# Shaping a minibinder for a bacterial transcriptional regulator

How can a small protein cover a helical surface where greasy side chains lie among charged ones? Burying nonpolar atoms is generally favorable, but burying a polar group without a partner has a cost. Here a 63-residue minibinder faces that problem on a putative transcriptional regulator from Pseudomonadota, whose sequence may represent just one domain. All structures and binding effects are computed, not measured.

Target: MSKPSVPWCSVSATVDVISGKWKPTILYYLKDQPRRFNELRRLTPYITQRMLTLQLRALENDGIISRTVLGQVPPSVEYAITDRGLTLAPLLDQMGDWGEAYVRRSEEGAAREDATAPTSTAGSAAPRS

Starting binder: SAEEEEDAAEGPGPLGWLRRDLRRLMRMARRFIAEAEDGEERERARSFLETARRVYRAFFGAQ

Backbone model:
């Protein structure tokens, strides 16, 4: 009995493999240019402000991005991928290209990658904000 | 969602989430290469696997 065969073309399966599914998306937008917090908010509309802040802090703590306070009124911060983080860029590019190419056939497939058991819903099966 | 991110942040040391995710991605790509019937998709998966291996080595010094 083989383990589930997840179709390569499933973007959601690829995102599920990458821990903290927001990190690849955030890094995808930072690999080409620095961005301010509100710009990242607009580029990632499905993530709450709180979650975006937590993800950026984690990436900064790991040395993958840097944070610069621009010191204006109101103060704003700018995030940039570091040289170490740029090592991820070729992989992020390929994930983006794949996602666009295969999700365009759209409507089908994505739900099937659940062939791996839905995991870690412990403690959060109920709606929890 | 948030609970998956908390689990990821628990990885061993900094970048534990990246090491785990890269290994998962490489395993997924190898299986897809072995099982794919579409040559173009197989080639894309092979290229992805090669890139993931290179990234893994850059961060962790192994393949």
């Amino acid at each position: 009995m083989s383990k589930p065969s997840v179709p390569w073309c499933s973007v959601s399966a690829t995102v599920d493999v990458i821990s903290g599914k927001w990190k690849p998306t955030i890094l995808y937008y930072l690999k080409d240019q620095p961005r301010r917090f509100n710009e990242l908010r607009r580029l990632t509309p499905y993530i709450t402000q709180r979650m975006l802040t937590l993800q950026l802090r984690a990436l900064e703590n790991d040395g993958i991005i840097s944070r610069t306070v621009l010191g204006q009124v109101p103060p704003s911060v700018e995030y940039a991928i570091t040289d170490r983080g740029l090592t991820l860029a070729p992989l992020l590019d390929q994930m983006g290209d794949w996602g666009e190419a295969y999700v365009r056939r759209s409507e089908e497939g994505a739900a099937r990658e659940d062939a791996t058991a839905p995991t870690s819903t412990a403690g959060s099966a109920a709606p929890r904000s | 969602s948030a609970e998956e991110e908390e689990d990821a942040a628990e990885g061993p040391g900094p970048l534990g989430w990246l090491r785990r995710d890269l290994r998962r991605l490489m395993r997924m790509a190898r299986r897809f290469i072995a099982e794919a019937e579409d040559g173009e998709e197989r080639e894309r998966a092979r290229s992805f696997l090669e890139t993931a291996r290179r990234v893994y080595r850059a961060f962790f010094g192994a393949q």

Each design alters the template, meaning the best binder so far. Residues belong to the binder unless marked as the target's.

## 1. L15V+W17Q

Loop residue L15 rests against the target's D62 and I64. W17, in helix 2, contacts the target's K23 and L59 and hydrogen-bonds to its D62. If we make L15V+W17Q, do we lose predicted affinity?

Yes, it falls steeply, and no reliable binding mode emerges. Both side chains shrink, probably leaving this patch poorly covered.

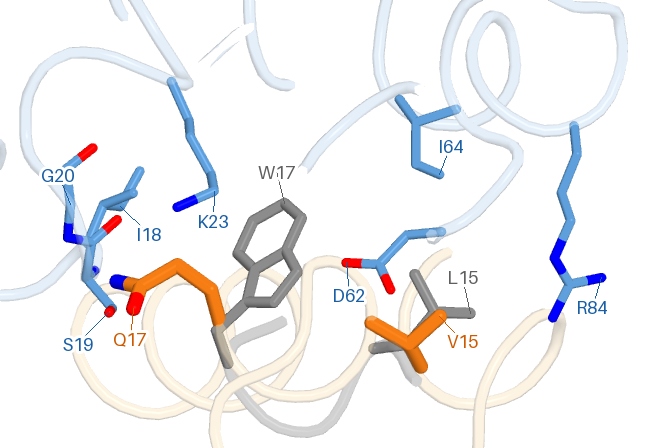
L15V+W17Q overlaid on the earlier pose near the target's K23, D62 and I64, with old side chains gray, new ones orange and target residues blue. Dashes in these pictures mark polar contacts in a single prediction; the description keeps to bonds found in a majority of the models.

## 2. E5K

E5, in helix 1, grazes the target's G20 and K21. What does E5K do to predicted affinity?

It leaves it about the same, so the template stays. K5 finds no lasting partner, suggesting that charge here matters little.

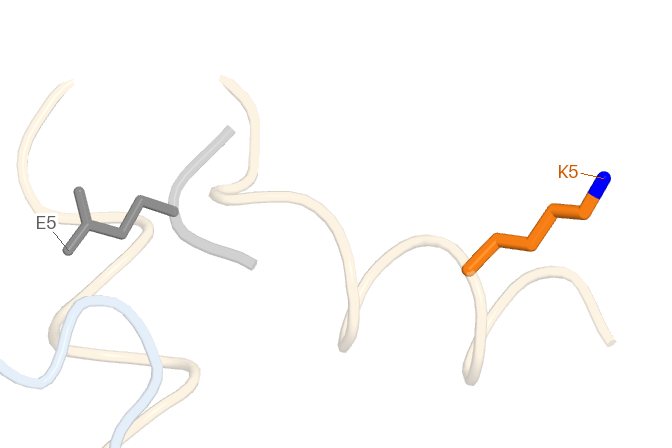
E5K, with the old binder overlaid on the new pose and no target residue close enough to draw.

## 3. W17Y

Tyrosine offers another aromatic hydrogen-bond donor where W17 meets the target's K23, L59 and D62. Is W17Y expected to enhance or reduce affinity?

It is expected to reduce it greatly, and the binder's placement becomes uncertain. A single ring probably cannot reproduce tryptophan's breadth and bonding geometry.

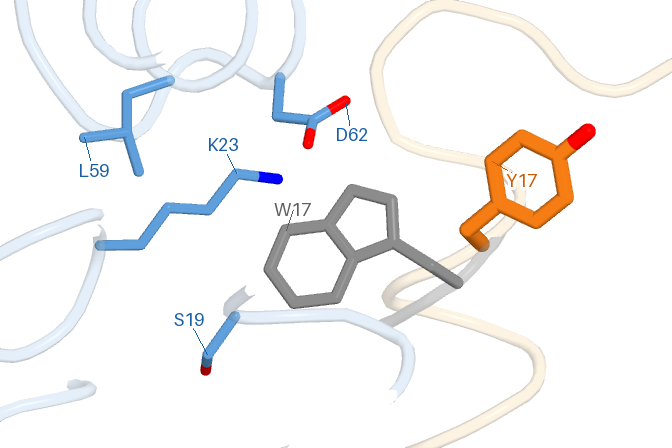
W17Y beside the target's K23, L59 and D62.

## 4. A2P+E5A+P14A+F59W

A2 makes no stable contact, E5 is peripheral, and loop residue P14 brushes the target's D62. F59, in helix 3, lies against the target's I64, R84, T87 and L88. Is A2P+E5A+P14A+F59W expected to increase affinity?

No, little change is expected, and the template stays. The pose shifts, with W59 keeping most of those neighbors and hydrogen-bonding to the target's T87. This spot seems to accept a larger aromatic.

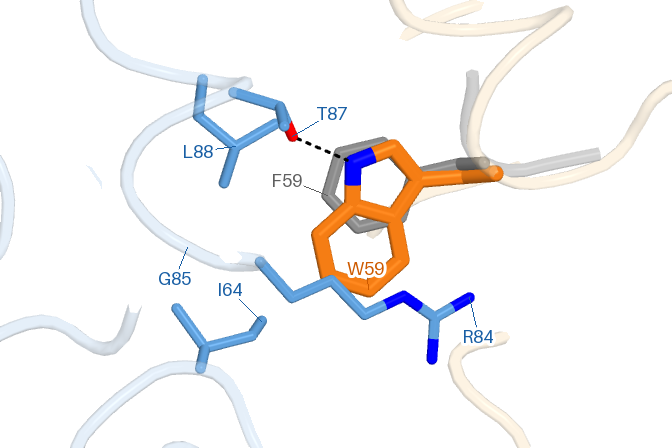
F59W among the target's I64, R84, T87 and L88.

## 5. P14A+E37R

P14 only skims the target's D62, and loop residue E37 has no regular partner. Briefly, how does P14A+E37R affect predicted binding?

It improves it, and this becomes the template. The pose shifts, but neither new residue holds a contact, so the contacts do not explain the gain.

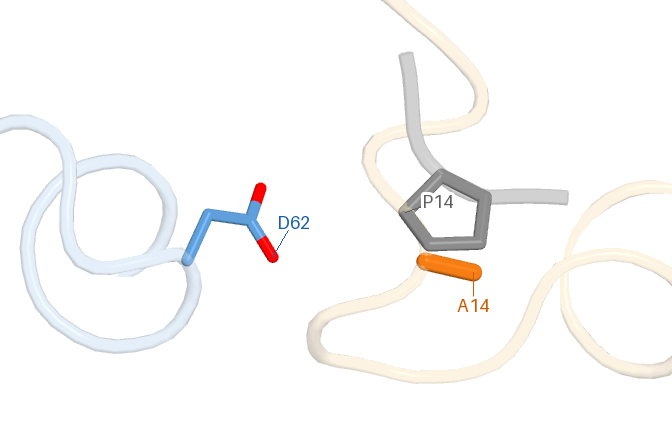
P14A near the target's D62.

## 6. D21Q+F59H

D21, in helix 2, touches the target's I18, while F59 covers the patch around its I64 and L88. Does D21Q+F59H cost predicted affinity?

Yes, a great deal, leaving no dependable pose. Histidine may be too small and polar for that patch, though D21Q could contribute.

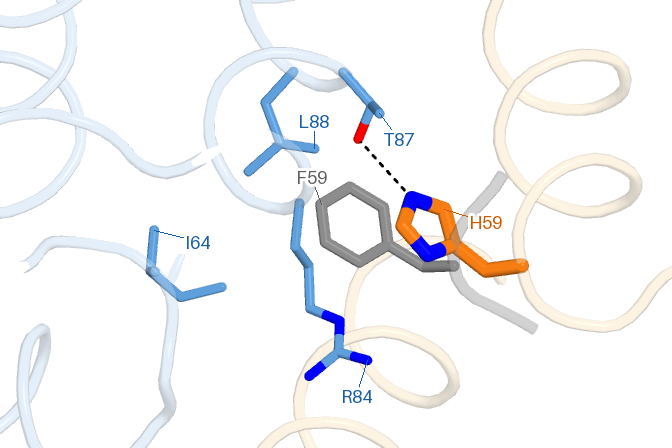
F59H beside the target's I64, R84, T87 and L88.

## 7. R24M

R24, in helix 2, leans on the target's V17. What happens to predicted affinity with R24M?

Very little, and the template stays. M24 loses the contact, which is apparently dispensable.

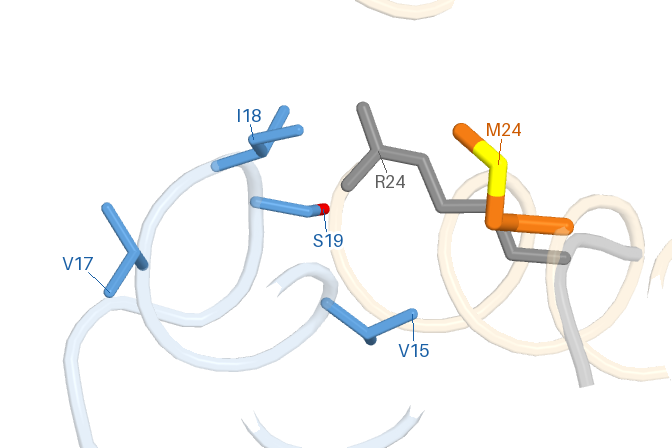
R24M near the target's V17, I18 and S19.

## 8. R24M+L25Q+D38S+R44E

R24 and L25 touch the target's V17 and I18, respectively. Loop residue D38 forms a salt bridge with its R105, and R44, in helix 3, lies on its W98. Should R24M+L25Q+D38S+R44E raise or lower affinity?

It is predicted to lower it sharply, with no settled pose. Since R24M alone is tolerated, suspicion falls on the other changes, which remove a greasy contact, a salt bridge and a positive charge beside an aromatic ring.

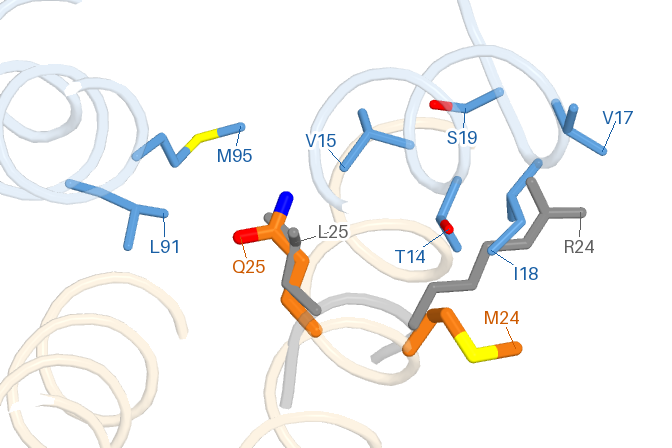
L25Q and R24M near the target's V17, I18 and M95.

## 9. D21Y+M28V+S47Q+V55W

D21 contacts the target's I18, and M28 has no consistent partner. In helix 3, S47 hydrogen-bonds to the target's Q94, and V55 grazes its T87, L88 and L91. Is an increase in affinity expected from D21Y+M28V+S47Q+V55W?

No, a large decrease is expected, and no convincing complex forms. Three side chains grow, so crowding is plausible.

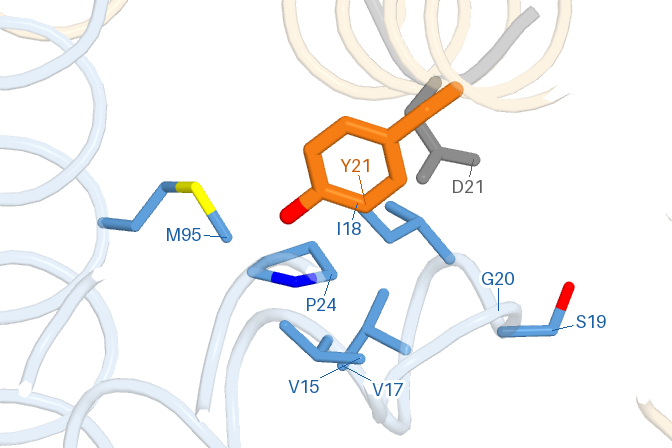
D21Y near the target's I18, S19 and P24.

## 10. L22Y+V55E

L22, in helix 2, and V55 both lightly touch the target's L91. How does L22Y+V55E bear on predicted binding?

It impairs it severely, and the pose is unresolved. A hydroxyl and a carboxylate probably sit badly near the target's leucines.

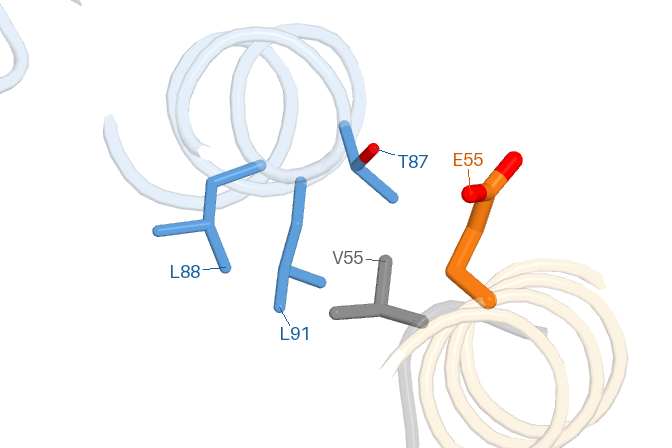
V55E overlaid on the earlier pose beside the target's T87, L88 and L91.

## 11. W17L

W17 both covers the target's K23 and L59 and bonds to its D62. If we make W17L, does predicted affinity fall?

Yes, drastically, with no trustworthy placement. Leucine fails as tyrosine does, suggesting that this spot needs tryptophan's broad ring and NH donor together.

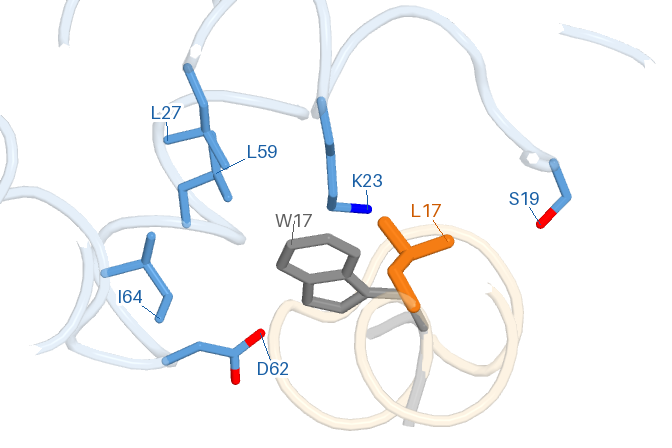
W17L overlaid on the earlier pose near the target's K23, L59 and D62.

## 12. A14D+E40F+T51I+A52M

A14 and E40 lack regular contacts. In helix 3, T51 meets the target's P90 and L91 and hydrogen-bonds to its Q94, while A52 abuts its L91. What does A14D+E40F+T51I+A52M do to predicted affinity?

It reduces it heavily, and the binder finds no clear seat. Isoleucine lacks threonine's hydroxyl and methionine may not fit, but no single change is isolated.

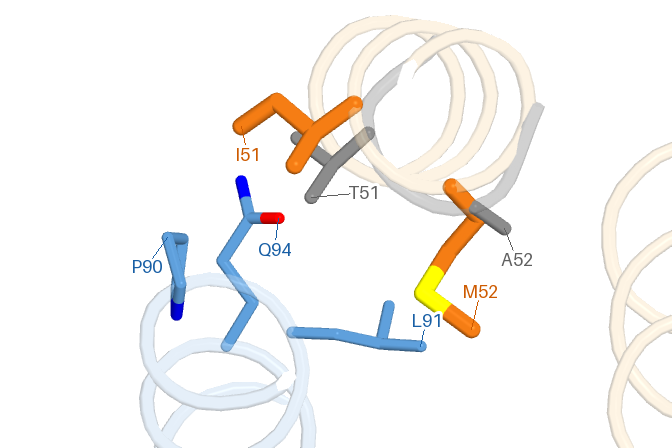
T51I and A52M overlaid on the earlier pose beside the target's P90, L91 and Q94.

## 13. L22K+D38E+E41D+R44N

L22 brushes the target's L91, D38 and E41 pair with its R105, and R44 rests on its W98. Is L22K+D38E+E41D+R44N expected to help or harm affinity?

It is expected to harm it greatly, leaving the pose in doubt. Lysine may bury a charge, and exchanging the acids alters their reach.

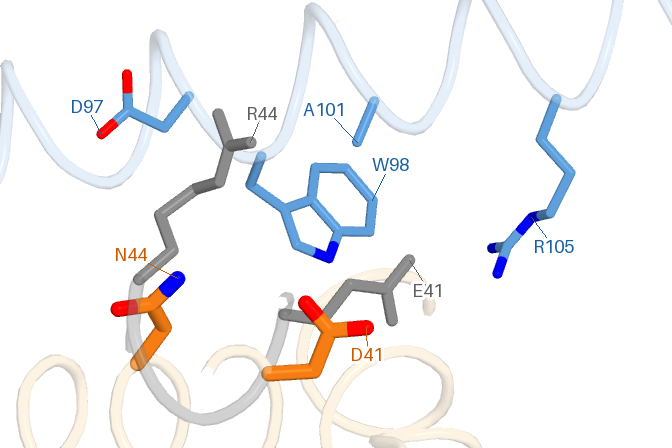
R44N and E41D near the target's W98 and R105.

## 14. F32Y+E40R+A58G+F59H

F32, in helix 2, contacts the target's W98, and E40 has no fixed partner. A58 skims the target's T87, beside the patch F59 covers. Would F32Y+E40R+A58G+F59H increase affinity?

No, a large drop is predicted. Y32 still reaches the target's W98, but H59 trades phenylalanine's packing for a hydrogen bond to the target's T87. That is probably a poor exchange, and glycine may also loosen the helix.

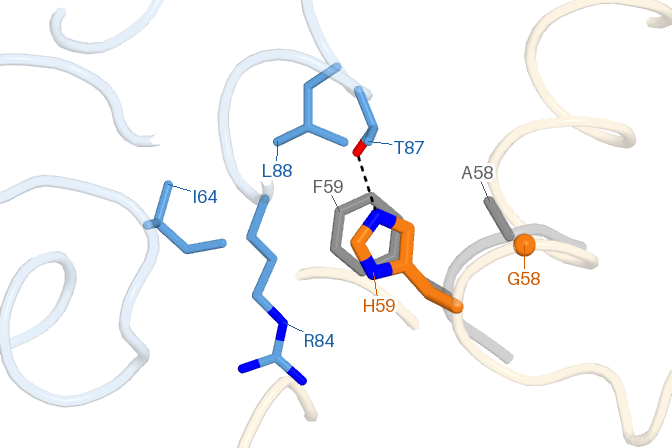
F59H and A58G near the target's I64, R84, T87 and L88.

## 15. L18A+L22K+F32Y+R37Y

Along helix 2, L18 contacts the target's L88, L22 grazes its L91 and F32 meets its W98. R37 holds no contact. In short, what does L18A+L22K+F32Y+R37Y mean for predicted binding?

It weakens it markedly, with no credible pose. Losing two leucines likely erodes the helix's nonpolar face.

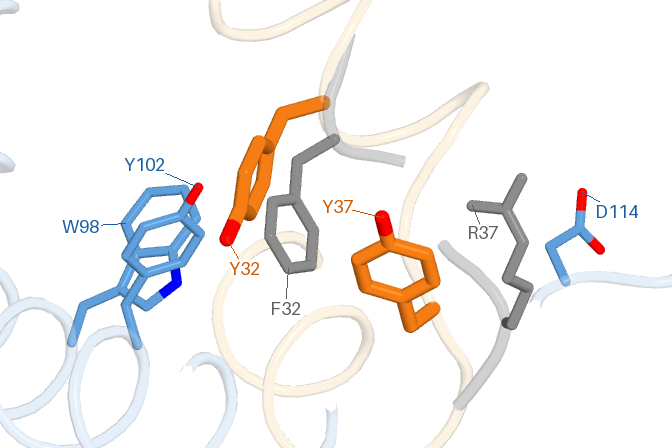
F32Y and R37Y overlaid on the earlier pose near the target's W98 and Y102.

## 16. E40L

E40, in helix 3, makes no persistent contact. Do we lose predicted affinity with E40L?

No, it is roughly kept, and the template stays. R44 slips off the target's W98, and L40 finds no partner, so its greasy surface apparently goes unused.

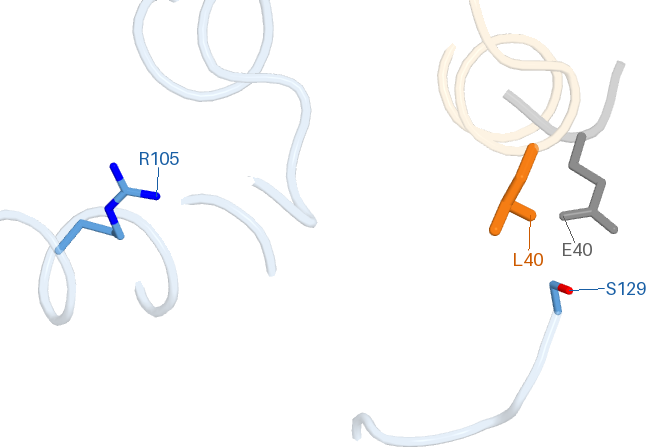
E40L near the target's R105 and S129.

## 17. D21L

D21 holds a carboxylate against the target's I18. What does D21L do to predicted affinity?

It raises it, giving a new template. L21 settles against the target's P24, although R37 now approaches its like-charged R105. Leucine probably suits these nonpolar surroundings because it has no charge to strip of water.

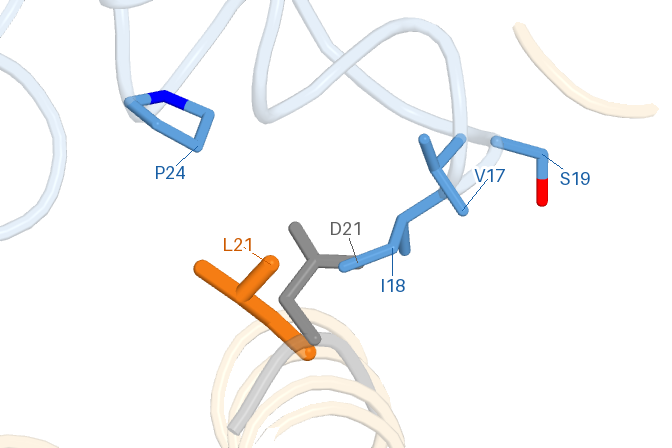
D21L beside the target's I18 and P24.

## 18. A45S

A45, in helix 3, sits against the target's W98. Is A45S expected to enhance or reduce affinity?

Neither, to any real extent, so the template stays. S45 makes no lasting contact, suggesting that alanine's contribution is small.

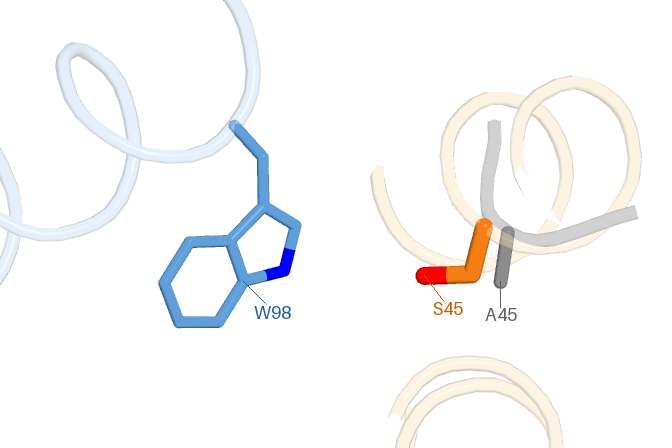
A45S beside the target's W98.

## 19. E5A+A29L+A45S+A62P

In this template, E5 forms a salt bridge with the target's R50. A29, in helix 2, grazes the target's W98, A45 rests on it, and A62, near the chain's end, has no partner. Is E5A+A29L+A45S+A62P expected to increase affinity?

Yes, an increase is expected, and the changes are kept. The salt bridge goes, but L29 packs against the target's W98 and S45 hydrogen-bonds to it. Fuller enclosure of that ring is a plausible reason, though A29L is never tested alone and contacts shift elsewhere too.

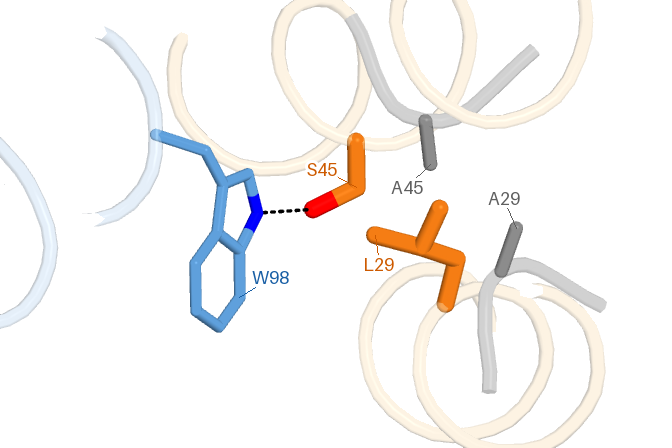
A45S and A29L around the target's W98.

## What this target wants

Design 19 is the best overall, with a confidently modelled interface and far better predicted binding than the start. It carries E5A+P14A+D21L+A29L+E37R+A45S+A62P.

Final binder: SAEEAEDAAEGPGALGWLRRLLRRLMRMLRRFIAEARDGEERERSRSFLETARRVYRAFFGPQ

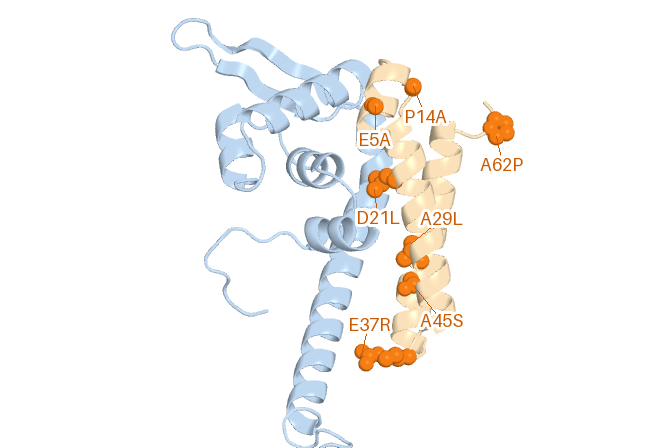
The final complex, with the target pale blue, the binder pale orange and side chains that differ from the start as orange spheres.

The predictions most clearly favor tryptophan at 17, against the target's K23, L59 and D62, and leucine over aspartate at 21, beside its I18 and P24. They also favor a large aromatic at 59, near the target's R84, T87 and L88.

With less direct evidence, they favor leucines at 18, 22 and 25 along the target's L88, L91 and I18, and nonpolar M28, L29, F32 and F48 around its W98. The favored polar groups have partners: hydroxyls at 47 and 51 for the target's Q94, and acids at 38 and 41 for its R105. Positions 5, 24 and 40 appear tolerant.

The predictions argue against replacing W17 and, from combined changes only, against histidine at 59, polar groups on the leucine face, and bulky residues at 52 or 55.